Side-chain changes in a minibinder against FliT

The target was the flagellar protein FliT from Symbiobacterium thermophilum: MSSGRAAMVESAGLQRAYREALALGEELLRVLQQPPTEEGLARVEQLVEARGRAMQEAQSLLAQGAERQFREDLEALLRQQQALEGQMRRWMDALRTALGEAGAARASAAGARRMMGTRPAARWLDERR

The starting design was a minibinder of 63 residues: MSYEEMAKKVIAFDKALKVMLNKYQDLRKKLKEKKDDDDEEEELEEEIELAENKFYSILTSIN

Predicted starting complex, target first:
Amino acid sequence: MSSGRAAMVESAGLQRAYREALALGEELLRVLQQPPTEEGLARVEQLVEARGRAMQEAQSLLAQGAERQFREDLEALLRQQQALEGQMRRWMDALRTALGEAGAARASAAGARRMMGTRPAARWLDERR
Amino acid sequence: MSYEEMAKKVIAFDKALKVMLNKYQDLRKKLKEKKDDDDEEEELEEEIELAENKFYSILTSIN
Repeated sequence: MSSGRAAMVESAGLQRAYREALALGEELLRVLQQPPTEEGLARVEQLVEARGRAMQEAQSLLAQGAERQFREDLEALLRQQQALEGQMRRWMDALRTALGEAGAARASAAGARRMMGTRPAARWLDERR
Repeated sequence: MSYEEMAKKVIAFDKALKVMLNKYQDLRKKLKEKKDDDDEEEELEEEIELAENKFYSILTSIN
């Protein structure tokens, strides 16, 4: 009696946690698809914290014996995870591109000096960005 | 994949995502603050690569 009812309540809570994480993940994807701004980063942080709390609740419910496994919700979460990974990669690539442009400018200056076969003073090349 | 394995992956992803987001914010701030120093920009490139490698290493180790 009590174990059957507790398992039903825990399973309903588990599905609710999964679906909340899915909803937060969709909003997170929308924000991540925009160029990073200070407001967007703050929103992303809030969404990641909220989504993390939902997943900690799911973990707690699983530890308490929630029996409904909700394969469709889990598969949706895994697909969303791949999309979120892709967006984070794009943000990191944008940082790498910005850094690479600065590095390419330095490398071009250094390469030109190396091609000339001289470094009158290696400390002469002090380019600032 | 078992349901338990799927649940572990989705739960662990949020931890990895938080770590990556924190690293992204730190790197973005350093890039803005250190744009005038060539040596620090080279260090930032290495930090970006390390952060990405750590992120994907965490994700693959959970799988």

The site on FliT was mostly helical. It offered a long nonpolar stretch, running from L74 and L78 past M55, V48 and M88 to M92, L95 and L99, with charged residues such as E38, E45, R51, R71 and R106 around it. The binder lay against it as two helices joined by a loop. All structures and binding outcomes here came from a prediction model, and none was measured.

Round 1 tried Y24->R + D36->G + E42->P, and predicted binding was far weaker than at the start. The binder's Y24 had rested against FliT's L41, W91, M92 and L95, while the other two positions made no lasting contact. The variant could not be placed reliably on the target. A charge in that nonpolar patch could have been responsible, as could a proline in the second helix.

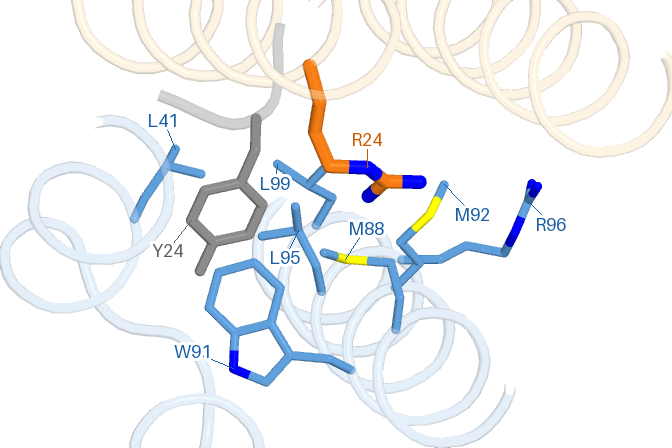
Y24->R is shown with the old side chain in gray, the new one in orange, and target residues including L41, W91, M92 and L95 in blue. In every panel, a dashed line is a polar contact in that particular model; the description keeps to bonds found in a majority of the models.

In round 2, M20->I + T60->K ranked higher and became the running best. Methionine at binder position 20 had touched FliT's M92, and isoleucine reached M88 as well. The binder's K60 had no steady partner, so better packing by the branched side chain was the likelier explanation, though neither change was tested alone.

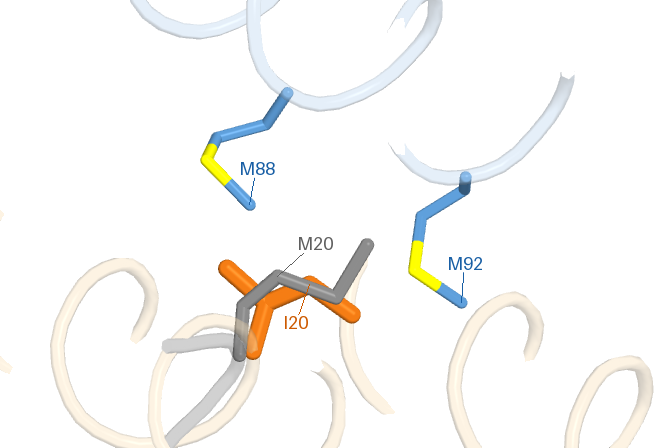
M20->I is shown beside target M88 and M92.

Round 3, F13->E, was predicted to be very harmful. The binder's ring had lain against FliT's Q81 and L84, and with glutamate there was no dependable binding arrangement. This spot apparently needed nonpolar bulk that a carboxylate could not supply.

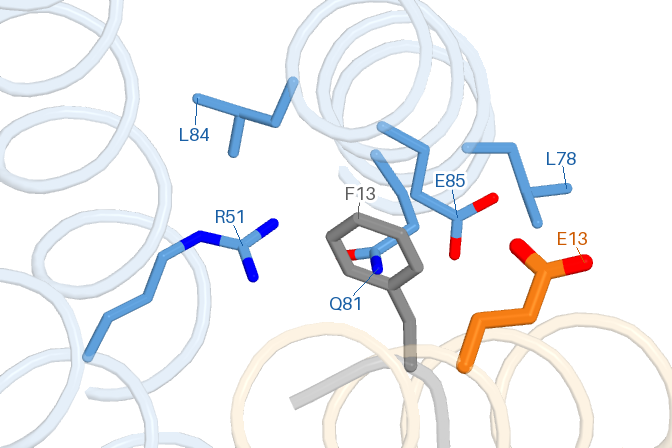
F13->E is shown near target Q81, L84 and E85.

Round 4 brought L17->M, which was computed to be unfavorable. Methionine met the same target residues as leucine, V48 and M88, but the binder's nearby I20 lost its contact with that M88. The longer, more flexible chain may have disturbed the packing around it.

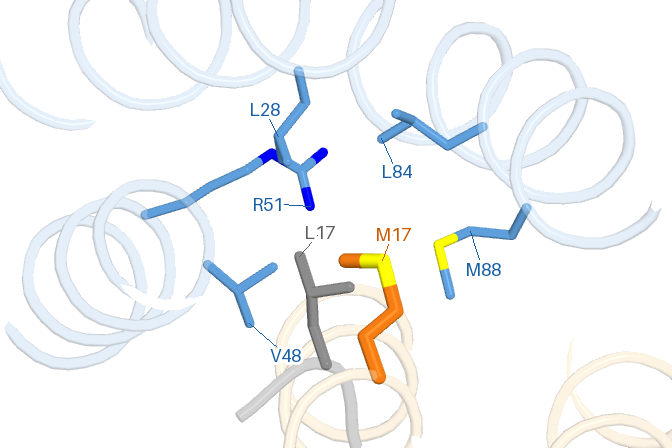
L17->M is shown with target V48, L84 and M88.

With E41->R in round 5, predicted binding stayed about the same, and the change was not kept. The glutamate, on the binder's second helix, had formed a salt bridge with FliT's R106. Arginine put like charges together there while still leaning on target L99, suggesting that this bridge contributed little.

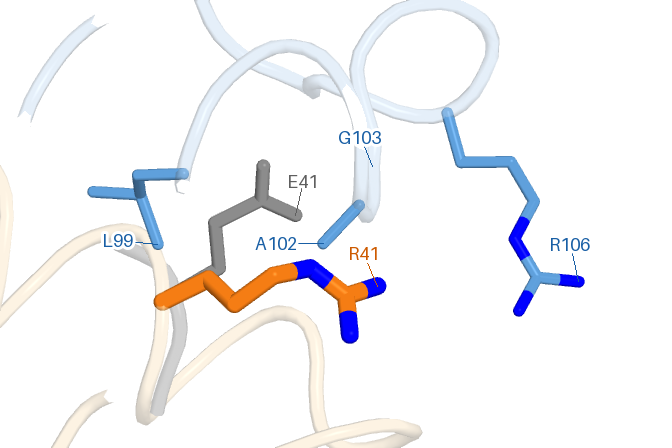
E41->R is shown near target L99, G103 and R106, with the old binder laid onto the new pose.

Round 6 combined Y24->L + E41->I + I48->V and ranked lower. The binder's L24 still met FliT's W91 and M92 but no longer reached L41 or L95. Its I41 gave up target L99 and the salt bridge to R106, while its V48 stayed against target L95 and R96. Losing the ring was a plausible cause, but the three effects could not be separated.

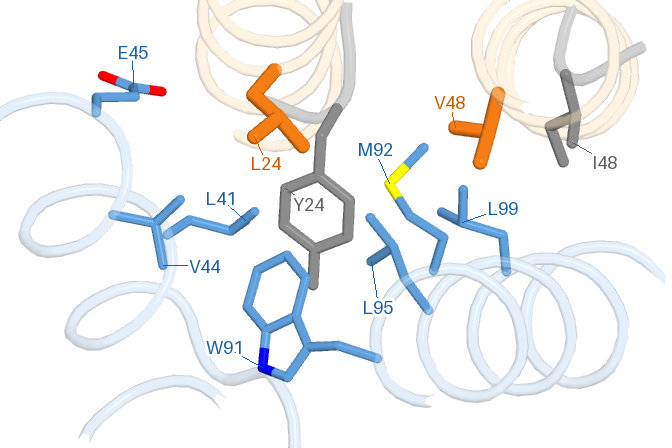
Y24->L and I48->V are shown among target L41, W91, M92, L95 and L99.

In round 7, L21->R + L31->W made predicted binding much weaker. Arginine at binder position 21 gained a salt bridge to FliT's E49 but lost leucine's contact with V44. The tryptophan lay against target T37, L41 and L95 in place of A98 and L99. The new charge pair evidently did not make up for replacing two well-seated leucines.

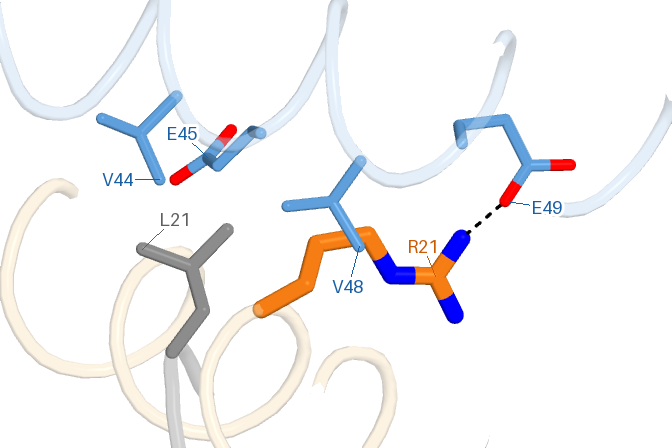
L21->R is shown with target V44, E45, V48 and E49.

Round 8, Y3->V + D14->K + I62->M, was predicted to be harmless but no improvement. The binder's V3 lay against FliT's R71 and L74, where tyrosine had touched Q69. Position 14 swapped a salt bridge with target R51 for one with E49, and position 62 stayed out of the interface. With both charges nearby, FliT seemed able to accommodate either sign at 14.

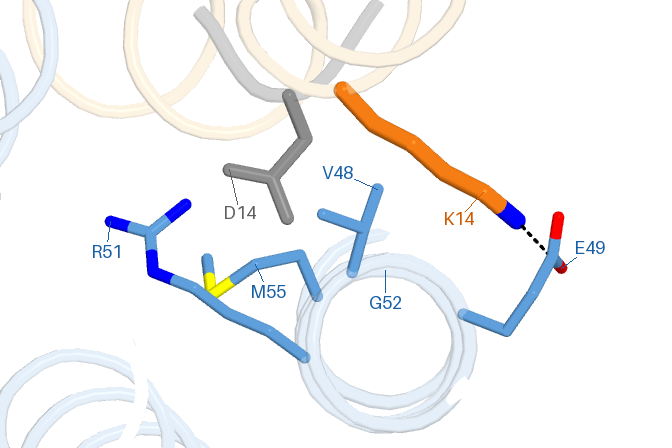
D14->K is shown near target E49, R51 and G52.

Round 9 tested D14->H alone, and the ranking hardly moved. Histidine replaced the salt bridge with hydrogen bonds to FliT's R51 and the backbone of its V48. This position appeared to accept several polar side chains, and the running best kept aspartate.

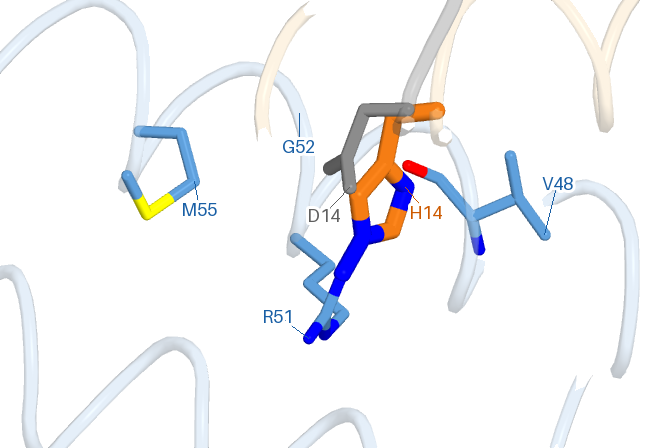
D14->H is shown with target V48, R51, G52 and M55.

In round 10, Y24->L + D37->W was computed to be unfavorable. Binder position 37, in the loop, only grazed FliT's R106 before and after. Leucine at 24 picked up target M88 but again let go of L41 and L95, and the binder's R28 lost its salt bridge to target E38. The repeat strengthened the inference that leucine was too small to span this patch.

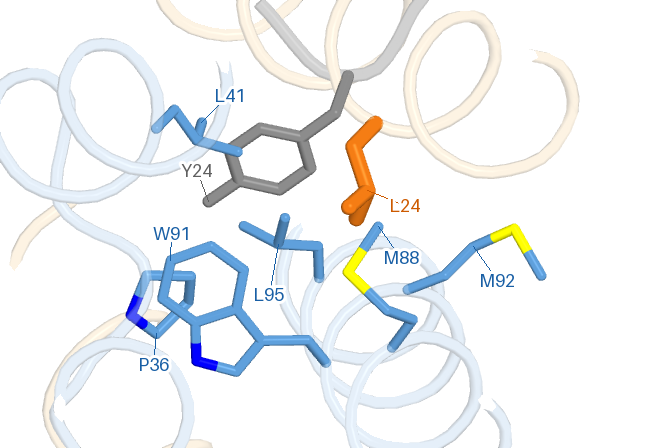
Y24->L is shown among target L41, M88, W91, M92 and L95.

Round 11 made the change E52->R, which left predicted binding essentially unchanged and was set aside. The binder's glutamate had paired with FliT's R96 while sitting near its D93, and arginine paired with D93 while sitting near R96. Attraction came with repulsion either way, which probably explained the tie.

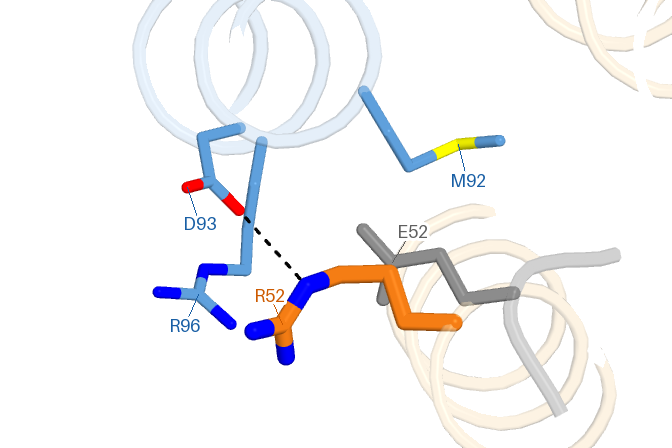
E52->R is shown beside target M92, D93 and R96.

Round 12, Y3->D, was predicted to be helpful and joined the running best. Near the start of the binder's first helix, tyrosine had rested on FliT's Q69. Aspartate formed a salt bridge with target R71 and touched L74. Valine had reached those same residues in round 8, among other changes, with no net benefit, so the negative charge was probably what mattered.

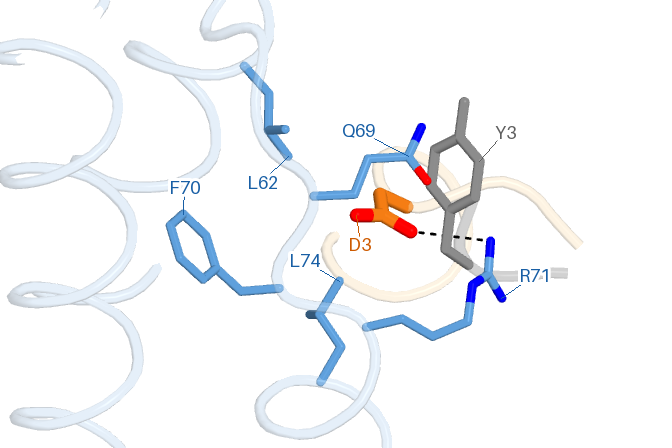
Y3->D is shown near target Q69, R71 and L74.

D36->G, in round 13, was computed to be neutral and was not carried forward. In the running best, this binder loop aspartate had a salt bridge to FliT's R106, and glycine made a backbone hydrogen bond to it instead. Once more, a charge pair with that arginine looked dispensable.

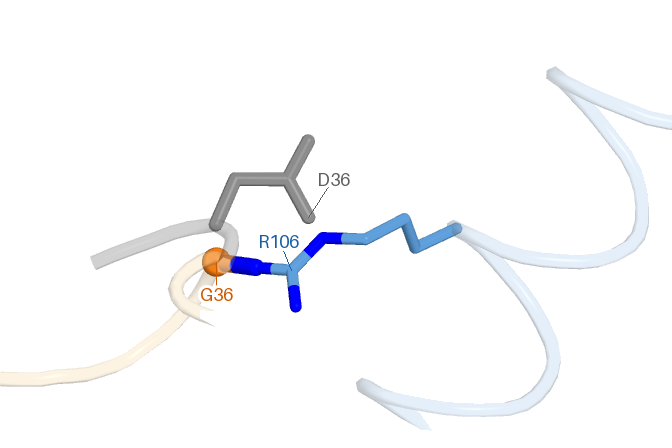
D36->G is shown with target R106.

Round 14 tried A7->V + Q25->K + Y56->R, and predicted binding was stronger, so all three entered the running best. Alanine at binder position 7 had only brushed FliT's M55, L62 and L74, whereas valine settled against them and reached Y18 and Q59 too. Lysine at 25 turned a hydrogen bond with target E45 into a salt bridge. Arginine at 56 lost tyrosine's hydrogen bond to target R89 and put a like charge beside it. The first two looked like the gains, but no variant isolated them.

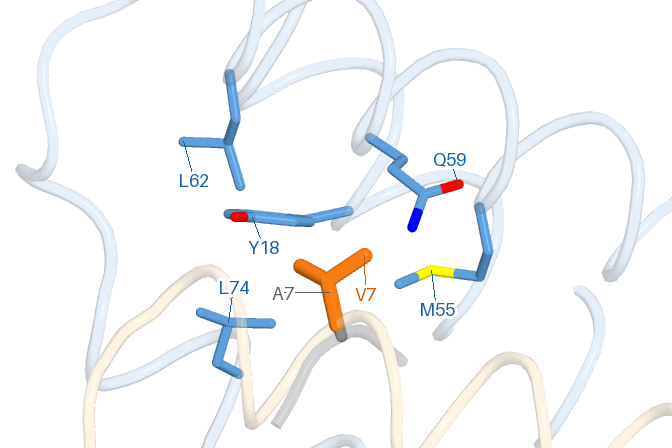
A7->V is shown among target Y18, M55, Q59, L62 and L74.

In round 15, E4->L + E49->P + F55->Y ranked far lower. Binder position 4 traded a salt bridge with FliT's R68 for contact with L62, and the ring at binder position 55 shifted from target M88 to M92. The proline had no stable target contact, but it may have distorted the second helix, since it cannot donate a backbone hydrogen bond. Any of the three could have contributed.

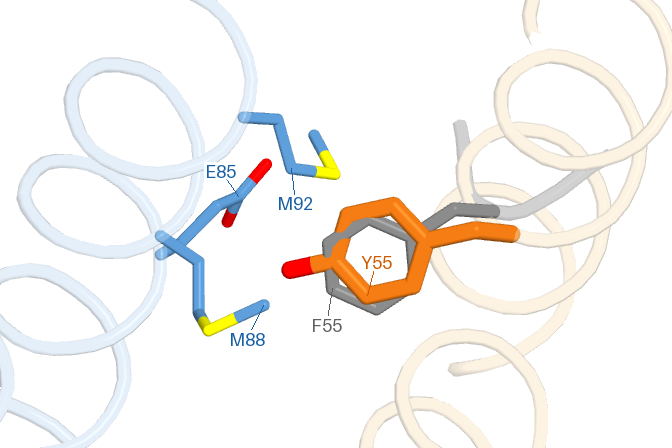
F55->Y is shown near target E85, M88 and M92.

Round 16 paired I20->V + L31->Y, which was computed to be strongly unfavorable. The shorter valine kept FliT's M88 but lost M92. Tyrosine kept target A98 and L99 and added L95, which the binder's L27 stopped touching. A gap at 20, crowding at 31, or both may have spoiled the fit.

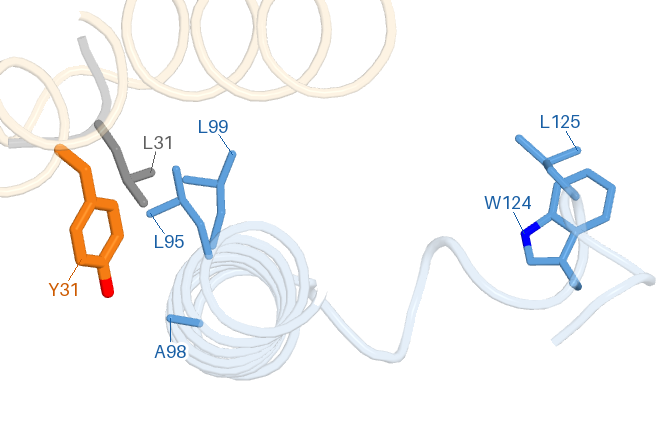
L31->Y is shown with target L95, A98 and L99.

Round 17, Y24->F, ranked about level with the running best, which kept tyrosine. Phenylalanine covered the same FliT residues, P36, L41, M88, W91, M92 and L95. Together with the arginine and leucine variants, this suggested that the broad aromatic ring mattered and its hydroxyl did not.

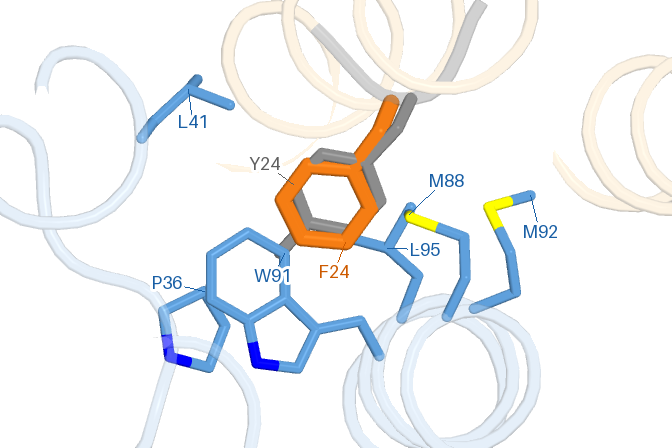
Y24->F is shown among target P36, L41, M88, W91, M92 and L95.

With M6->E + F13->N + R28->W in round 18, predicted binding became far weaker. The binder's E6 gained a salt bridge to FliT's R71 but placed a charge against L74 and L78. Asparagine at 13 hydrogen-bonded to target E85 and lost L84, and tryptophan at 28 gave up the salt bridge to target E38. The loss of the phenylalanine echoed round 3, although the other changes may have added to the cost.

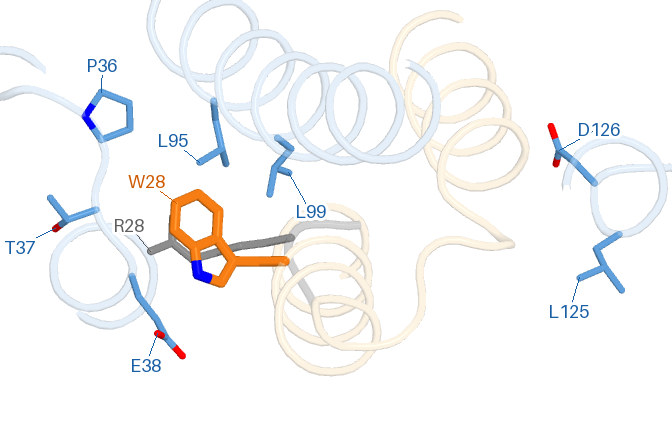
R28->W is shown near target P36, T37, E38 and L95.

Round 19 tested L27->I, which was predicted to be harmless, with no gain, and was not kept. Either side chain at this binder position rested on FliT's L95, so the contact seemed insensitive to where the chain branched.

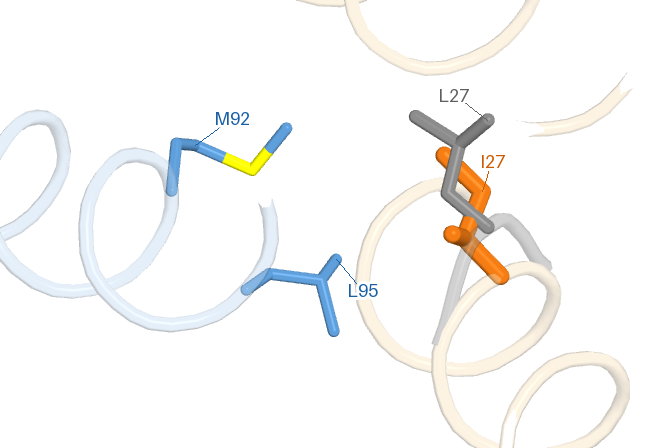
L27->I is shown beside target M92 and L95.

The best design overall came from round 14 and carried Y3->D + A7->V + M20->I + Q25->K + Y56->R + T60->K. It ranked far higher than the start, and its interface was predicted with confidence.

Its sequence was: MSDEEMVKKVIAFDKALKVILNKYKDLRKKLKEKKDDDDEEEELEEEIELAENKFRSILKSIN

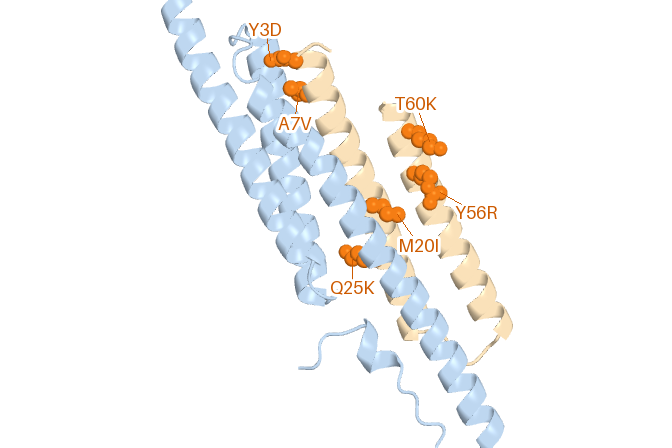
The final complex is shown with the target in pale blue, the binder in pale orange, and the side chains that differ from the start as orange spheres.

So what did FliT want from a binder? The predictions favored a first helix with a closely fitted nonpolar face: phenylalanine at 13 against target L84, leucine at 17 against target V48 and M88, and tyrosine or phenylalanine at 24 reaching from target L41 to L95. Rounds with several changes also pointed, less certainly, to valine at 7, isoleucine at 20 and leucines at 21 and 31. Around that face, they favored aspartate at 3 opposite target R71, and possibly positive side chains at 25 and 28 opposite target E45 and E38.

Charge at binder positions 14, 36, 41 and 52 made little predicted difference. The designs to avoid, by these predictions, were those that put charged or polar groups into the nonpolar face, shortened the side chains at 20 or 24, placed a large ring at 31, or brought proline into the second helix, bearing in mind that most of those changes were seen only in combination.